The target is spore-associated protein A, from Streptomyces. The site in question is a patch of β-strands and adjoining loops, where tyrosines and small hydrophobic side chains lie among polar and charged ones.

The target sequence, which may be one domain of the protein, is: MLKKSLAVAAATGMLALGSTTALAASKSTQLSNGVLTISADDGCTVSGNCGLYYSATTYKKTGGSTVSVQLAMTTGNALYTDSLKSISAGQTLSKSWGGLRKSDTADCTIAGYMKASTGNYYTPNLNVC

The starting design is a helical minibinder of 63 residues: SYEEYRDYVFYNGPESKDEELRKIGFRLLLFVNKVIAGEADDAVLRAKIAAFKAAVEAWKASQ

Every structure and every shift in binding described here comes from computation, and none has been checked at the bench. Each mutant is made from and compared with the baseline, the best design so far. Residues numbered up to 63 are the binder's here, and those with higher numbers are the target's.

Y11, in the binder's first helix, only grazes the target's N120. Does Y11E give better affinity than the starting design has? Yes, predicted affinity improves, and E11 joins the baseline. The glutamate hydrogen bonds to N120, which probably turns a marginal contact into a useful one.

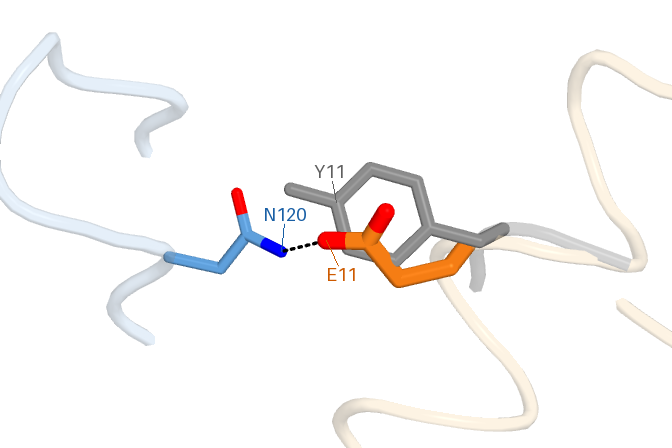
Y11E beside target N120, with the old side chain in gray, the new one in orange and the target in blue. Only one of the repeated predictions is pictured each time, with dashes for its possible hydrogen bonds; some don't hold up in repeat predictions, and the text doesn't count them.

F26, in the second helix, rests against the target's G76, N77, A78 and L79. How does F26M affect the bound state? The modelled complex is greatly stabilised, and M26 is carried forward. Methionine keeps those partners and also reaches T74, which binder L30 gives up. A flexible chain may follow this surface better than a rigid ring.

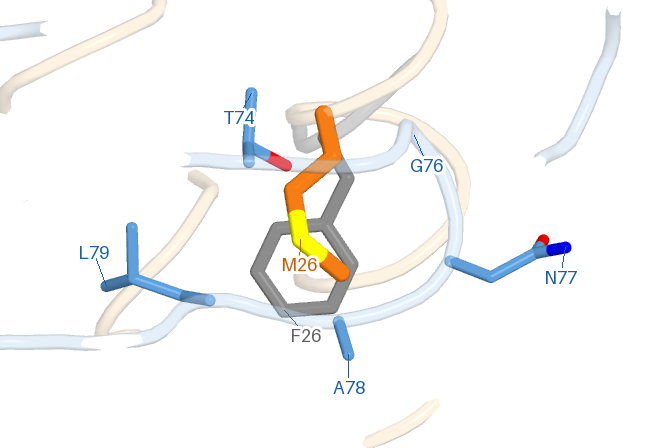
F26M with target T74, G76, N77, A78 and L79.

N33, also in helix 2, hydrogen bonds to the backbone of target T123 and to N125, which it lies against. Does N33H enhance binding? No, predicted binding drops sharply. Histidine holds on to N125 but loses the T123 bond, and binder L30 leaves T109. The ring probably cannot put a donor where the amide does.

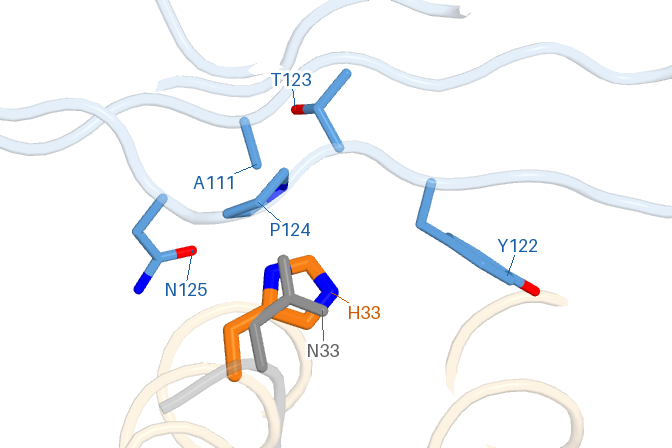
N33H with target T123, P124 and N125.

P14 sits in the binder's loop and touches target L79. What is P14V likely to do to binding? Next to nothing, by the prediction, so proline stays. Valine touches both L79 and Y113, while neighbouring contacts reshuffle: binder L29, for instance, trades Y113 for Y122, and M26 loses T74. The gains and losses may simply cancel.

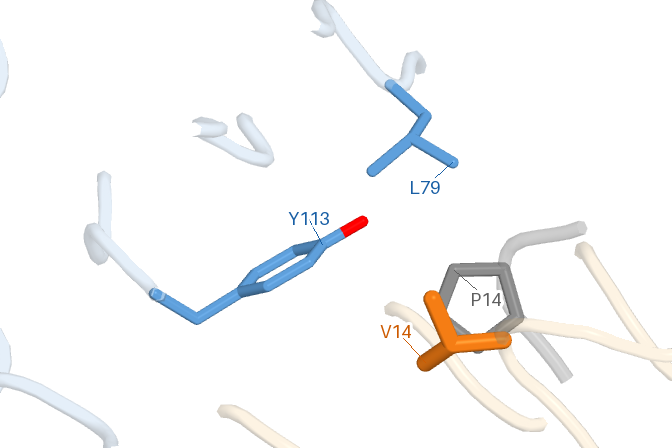
P14V with target L79 and Y113.

R6, in helix 1, leans on the target's Y122. How would binding shift with R6W? It is predicted to weaken a great deal. Tryptophan spreads across Y113, N120 and Y122, but binder D7 loses its hydrogen bond to Y122, and F10 loses touch with the same tyrosine. The bulky ring seems to gain its contacts at its neighbours' expense.

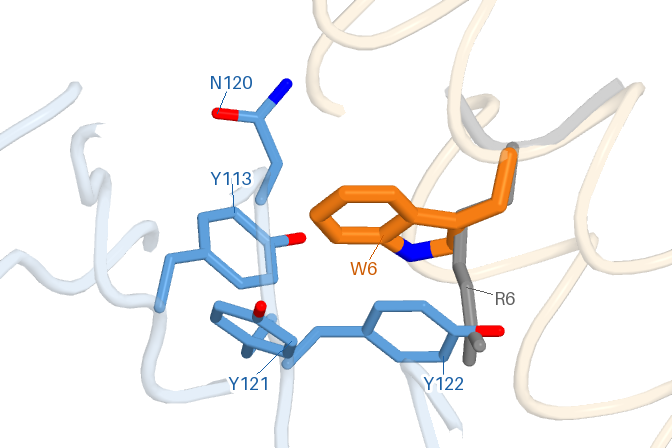
R6W with target Y113, N120, Y121 and Y122.

One turn along, F10 nestles among the target's Y113, K115, N120 and Y122. Does F10R improve recognition? No, computed recognition is far worse. Arginine keeps the other partners but loses K115. A likely reason is that it replaces a hydrophobic ring with a positive charge close to that lysine.

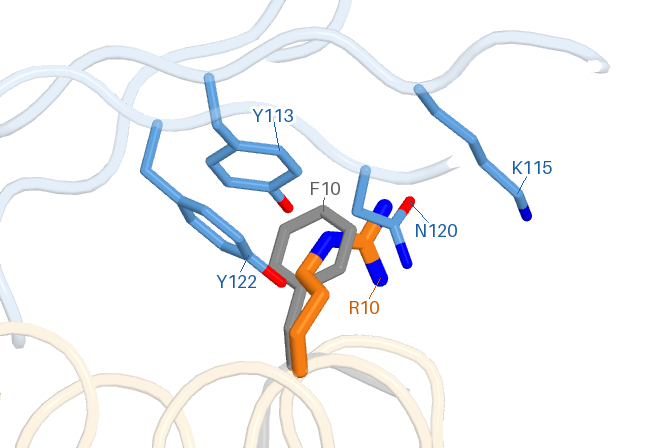
F10R with target Y113, K115, N120 and Y122.

L30, in helix 2, touches target T109, and its backbone hydrogen bonds to N125. Does L30N give better affinity than the baseline has? No, predicted affinity is much poorer. Asparagine hydrogen bonds to T109, but the N125 bond goes, as do the contacts of binder M26 with T74 and R27 with G76. A small polar group appears to be a poor stand-in for leucine's nonpolar surface.

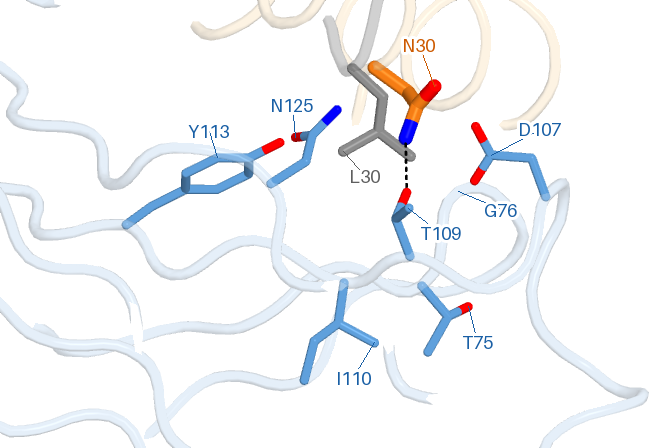
L30N with target G76, D107, T109 and N125.

L30Y puts a large ring in place of that same leucine beside T109. What is its impact on the bound state? The complex is predicted to be strongly destabilised. Tyrosine touches T74, T75, G76, D107, T109 and N125 and bonds to the T109 backbone. Yet the backbone bond to N125 is lost, and binder N33 no longer lies against N125, suggesting that the ring is too big to fit without disturbing its surroundings.

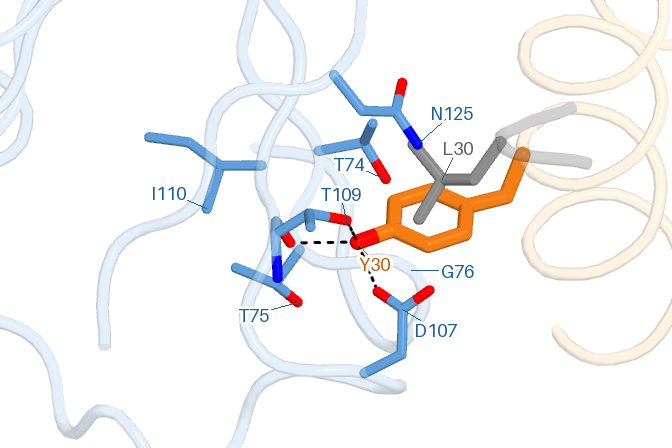
L30Y with target T74, T75, G76, D107, T109 and N125.

E15, in the binder's loop, forms a salt bridge with target K115 and touches L79. Does E15I enhance binding? No, it reduces predicted binding. Isoleucine only brushes L79, and binder F10 loses contact with K115 and N120. The missing charge pair is the simplest explanation.

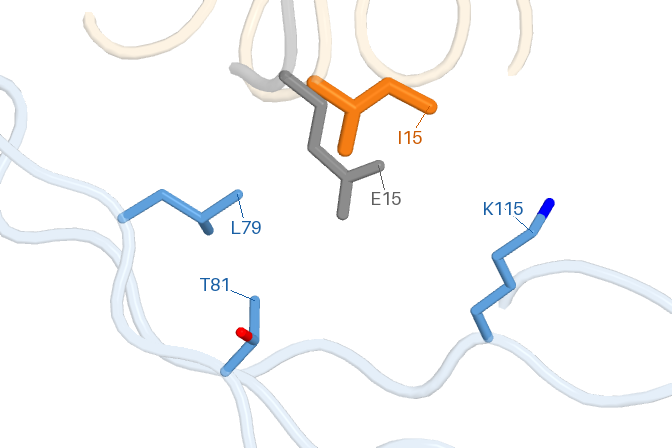
E15I with target L79, T81 and K115.

Back in helix 1, R6 still rests on target Y122. What is R6Q likely to do to binding? It is expected to enhance it, and Q6 enters the baseline. Glutamine stays against Y122 and adds a hydrogen bond to it through its own backbone, while binder N33 gains contact with P124. The shorter, neutral side chain may let the helix settle closer.

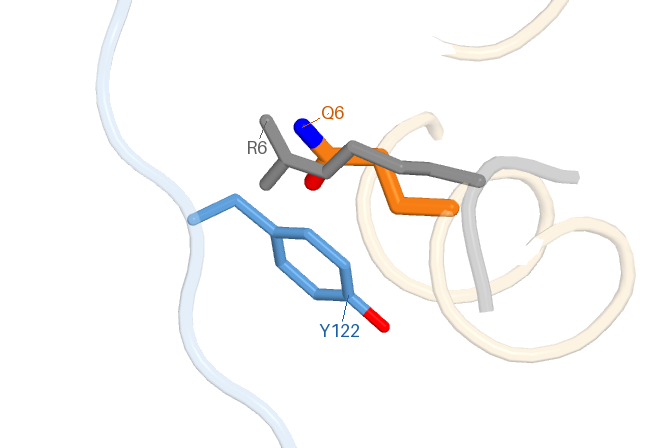
R6Q with target Y122.

K34, in helix 2, makes a salt bridge with the target's D107. How would binding shift if the binder took on K34G? It would weaken, according to the prediction. Glycine has only a faint contact with N125, and binder N33 slips off P124. Losing the salt bridge is the probable cost, and glycine may also loosen the helix.

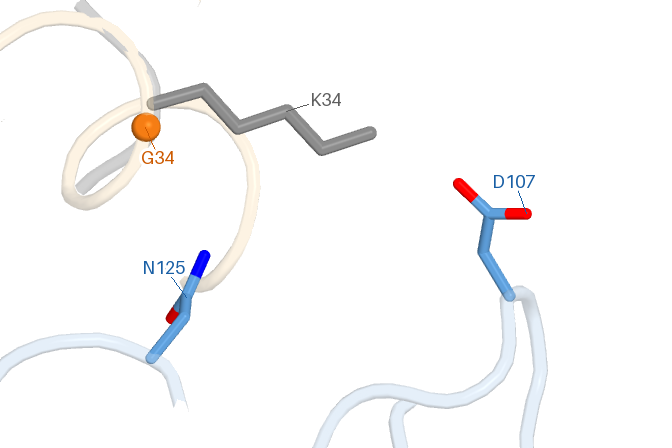
K34G with target D107 and N125.

Binder N33 now lies against P124 and N125, with hydrogen bonds to N125 and the T123 backbone. Does N33Q improve recognition of the target? No, predicted recognition worsens greatly. The mutant cannot be placed reliably on the target, so its contacts are unknown. One extra methylene may be enough to carry the amide past its partners.

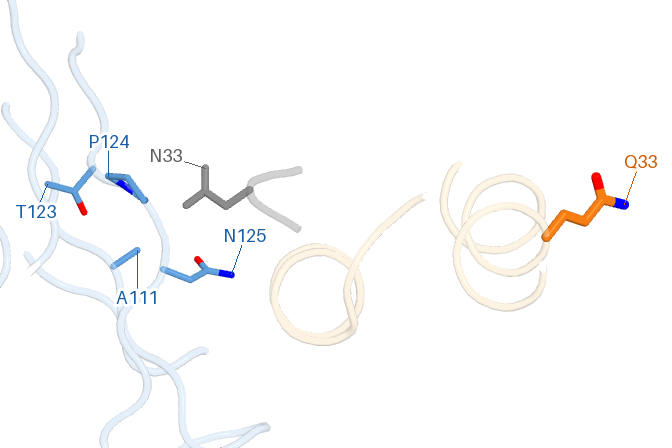
N33Q laid onto the baseline's pose, with target A111, T123, P124 and N125.

In the current baseline, L30 touches the target's T74, A111 and N125 and keeps its backbone bond to N125. Does L30R give better affinity? No, computed affinity is far poorer. Arginine retains N125 and forms a salt bridge with D107, but it gives up T74 and A111, and binder R27 loses its bond to the G76 backbone. The new charge pair apparently cannot repay those losses.

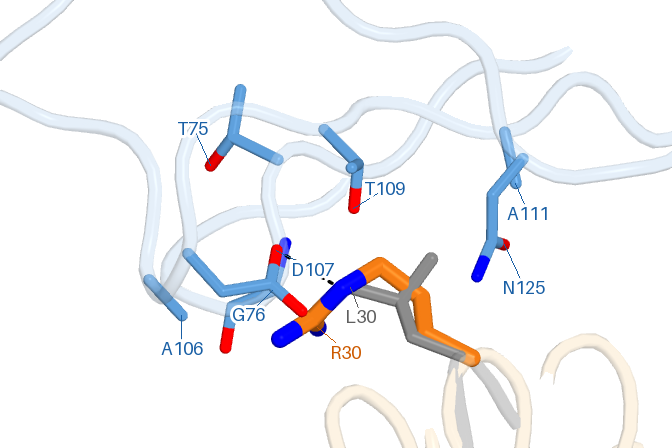
L30R with target G76, D107, A111 and N125.

K23, in helix 2, makes only glancing contact with target G76. What does K23S do to the bound state? It is heavily destabilised in the prediction, and no dependable binding arrangement emerges. So faint a contact does not explain so large an effect.

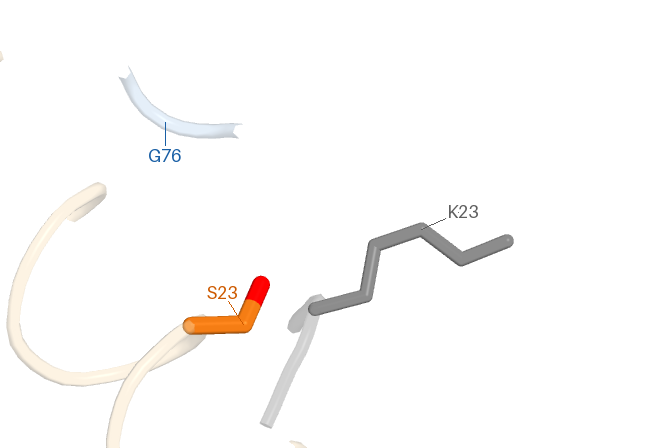
K23S laid onto the baseline's pose, with target G76.

Binder Q6 meets target Y122 through both packing and a backbone hydrogen bond. Does Q6G enhance binding? No, modelled binding falls steeply. The backbone bond survives, but the packing against Y122 disappears, along with N33's contact with P124. The side chain itself seems to matter, whether by covering the tyrosine or by supporting the helix.

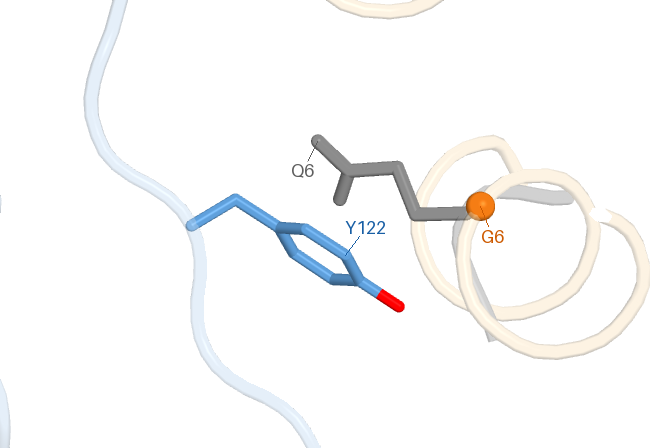
Q6G with target Y122.

R27, in helix 2, lies along the target's G76 and A106 and hydrogen bonds to N77 and the G76 backbone. What is R27T likely to do to binding? It is predicted to diminish it severely. There is no trustworthy model of this complex, but a short, branched threonine is unlikely to span what arginine reaches.

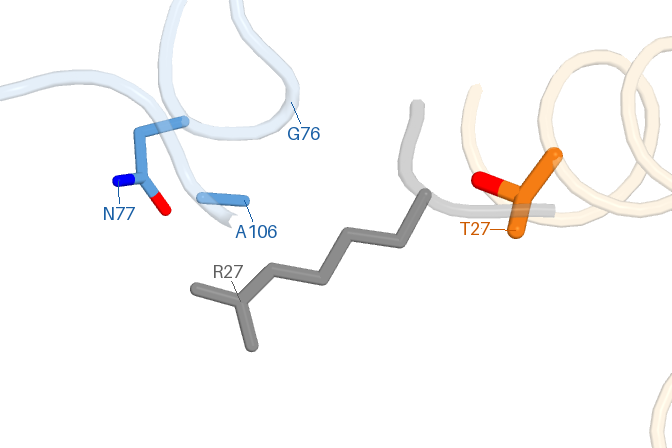
R27T laid onto the baseline's pose, with target G76, N77 and A106.

D7, in helix 1, hydrogen bonds to target Y122. How would binding shift with D7F? It would be expected to weaken. Phenylalanine merely skims N120 and Y122, so the substitution seems to surrender a hydrogen bond for very little packing.

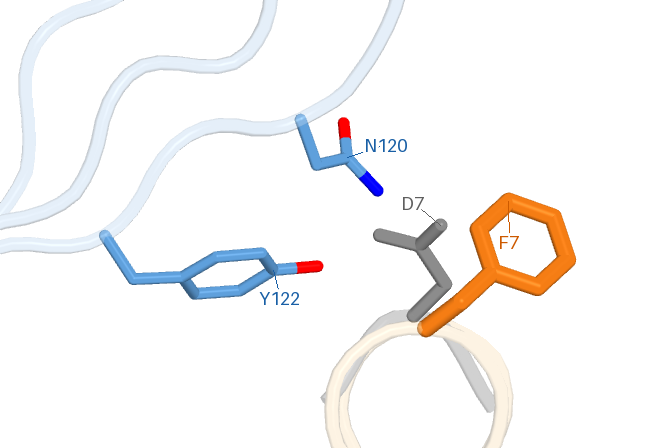
D7F with target N120 and Y122.

Binder M26 covers the target's T74, G76, N77, A78 and L79. Does M26H improve recognition? No, computed recognition worsens. Histidine hydrogen bonds to T74 and keeps the other partners, but binder E15 loses L79 and R27 no longer rests against G76. A stiff polar ring probably suits this surface less well than a pliable nonpolar chain.

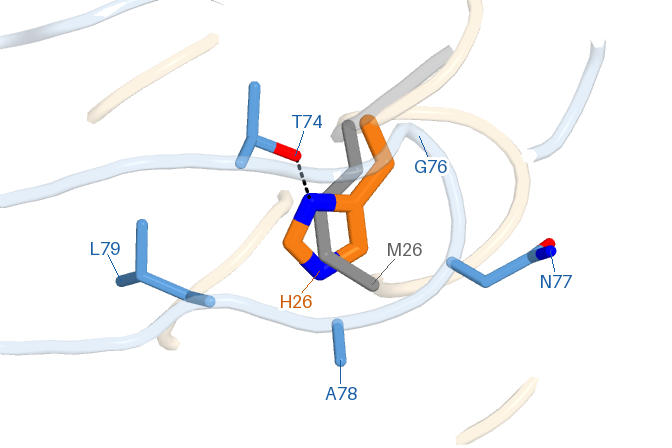
M26H with target T74, G76, N77, A78 and L79.

M26F returns the starting residue to that same patch, in place of the methionine that reaches T74. Does it give better affinity than the baseline has? No, predicted affinity is poorer. Phenylalanine covers G76 through L79 but misses T74, and binder P14 and E15 both lose L79. This agrees with the earlier swap in the opposite direction, and again points to shape and flexibility.

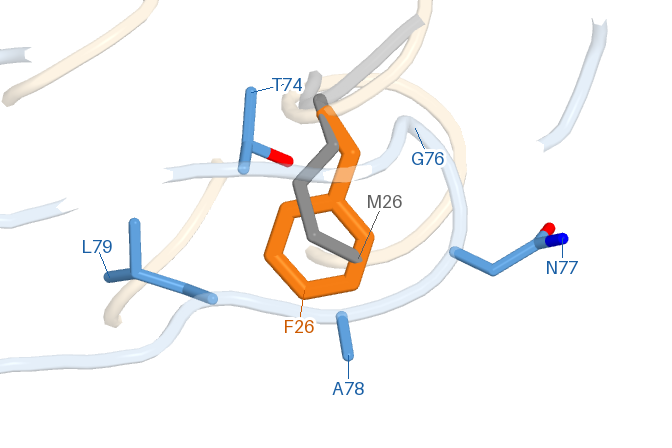
M26F with target T74, G76, N77, A78 and L79.

The best design overall carries R6Q, Y11E and F26M. It is predicted to bind far better than the start, and its interface is modelled with confidence.

Its sequence is: SYEEYQDYVFENGPESKDEELRKIGMRLLLFVNKVIAGEADDAVLRAKIAAFKAAVEAWKASQ

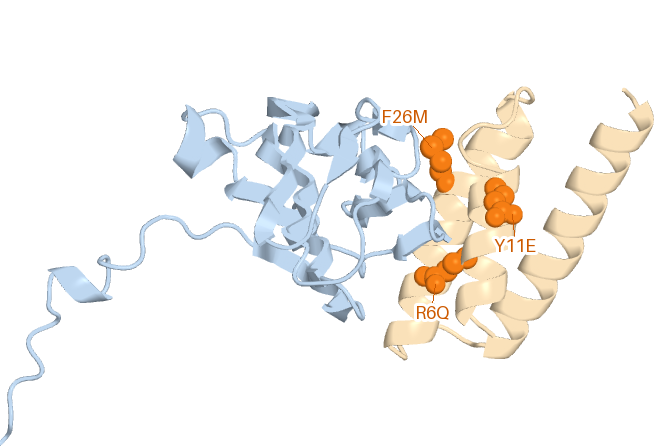
The whole final complex, with the target in pale blue, the binder in pale orange and the side chains of Q6, E11 and M26 as orange spheres.

So what does this target want from a binder? Along helix 1, the predictions favor a close fit around the target's Y113, N120 and Y122. That means phenylalanine over arginine at position 10, hydrogen-bonding acidic residues at 7 and 11, and a medium-sized glutamine at 6, where arginine does less well and both tryptophan and glycine fare badly. They also favor keeping the charge pairs of binder E15 with target K115 and binder K34 with target D107. Loop position 14 accepts either proline or valine.

Along helix 2, the predictions favor a flexible methionine at 26, an arginine at 27 to reach the target's G76 and N77, a leucine at 30, and an asparagine at 33 to bond with T123 and N125. Lysine is preferred to serine at 23, for reasons the contacts leave open. The things to avoid are rings at 26, polar or oversized side chains at 30, even close relatives of asparagine at 33, and glycine at 6 or 34. A longer list of contacts is no guarantee either: tryptophan at 6 and tyrosine at 30 both touch more of the target, yet both displace existing hydrogen bonds and are predicted to bind far worse.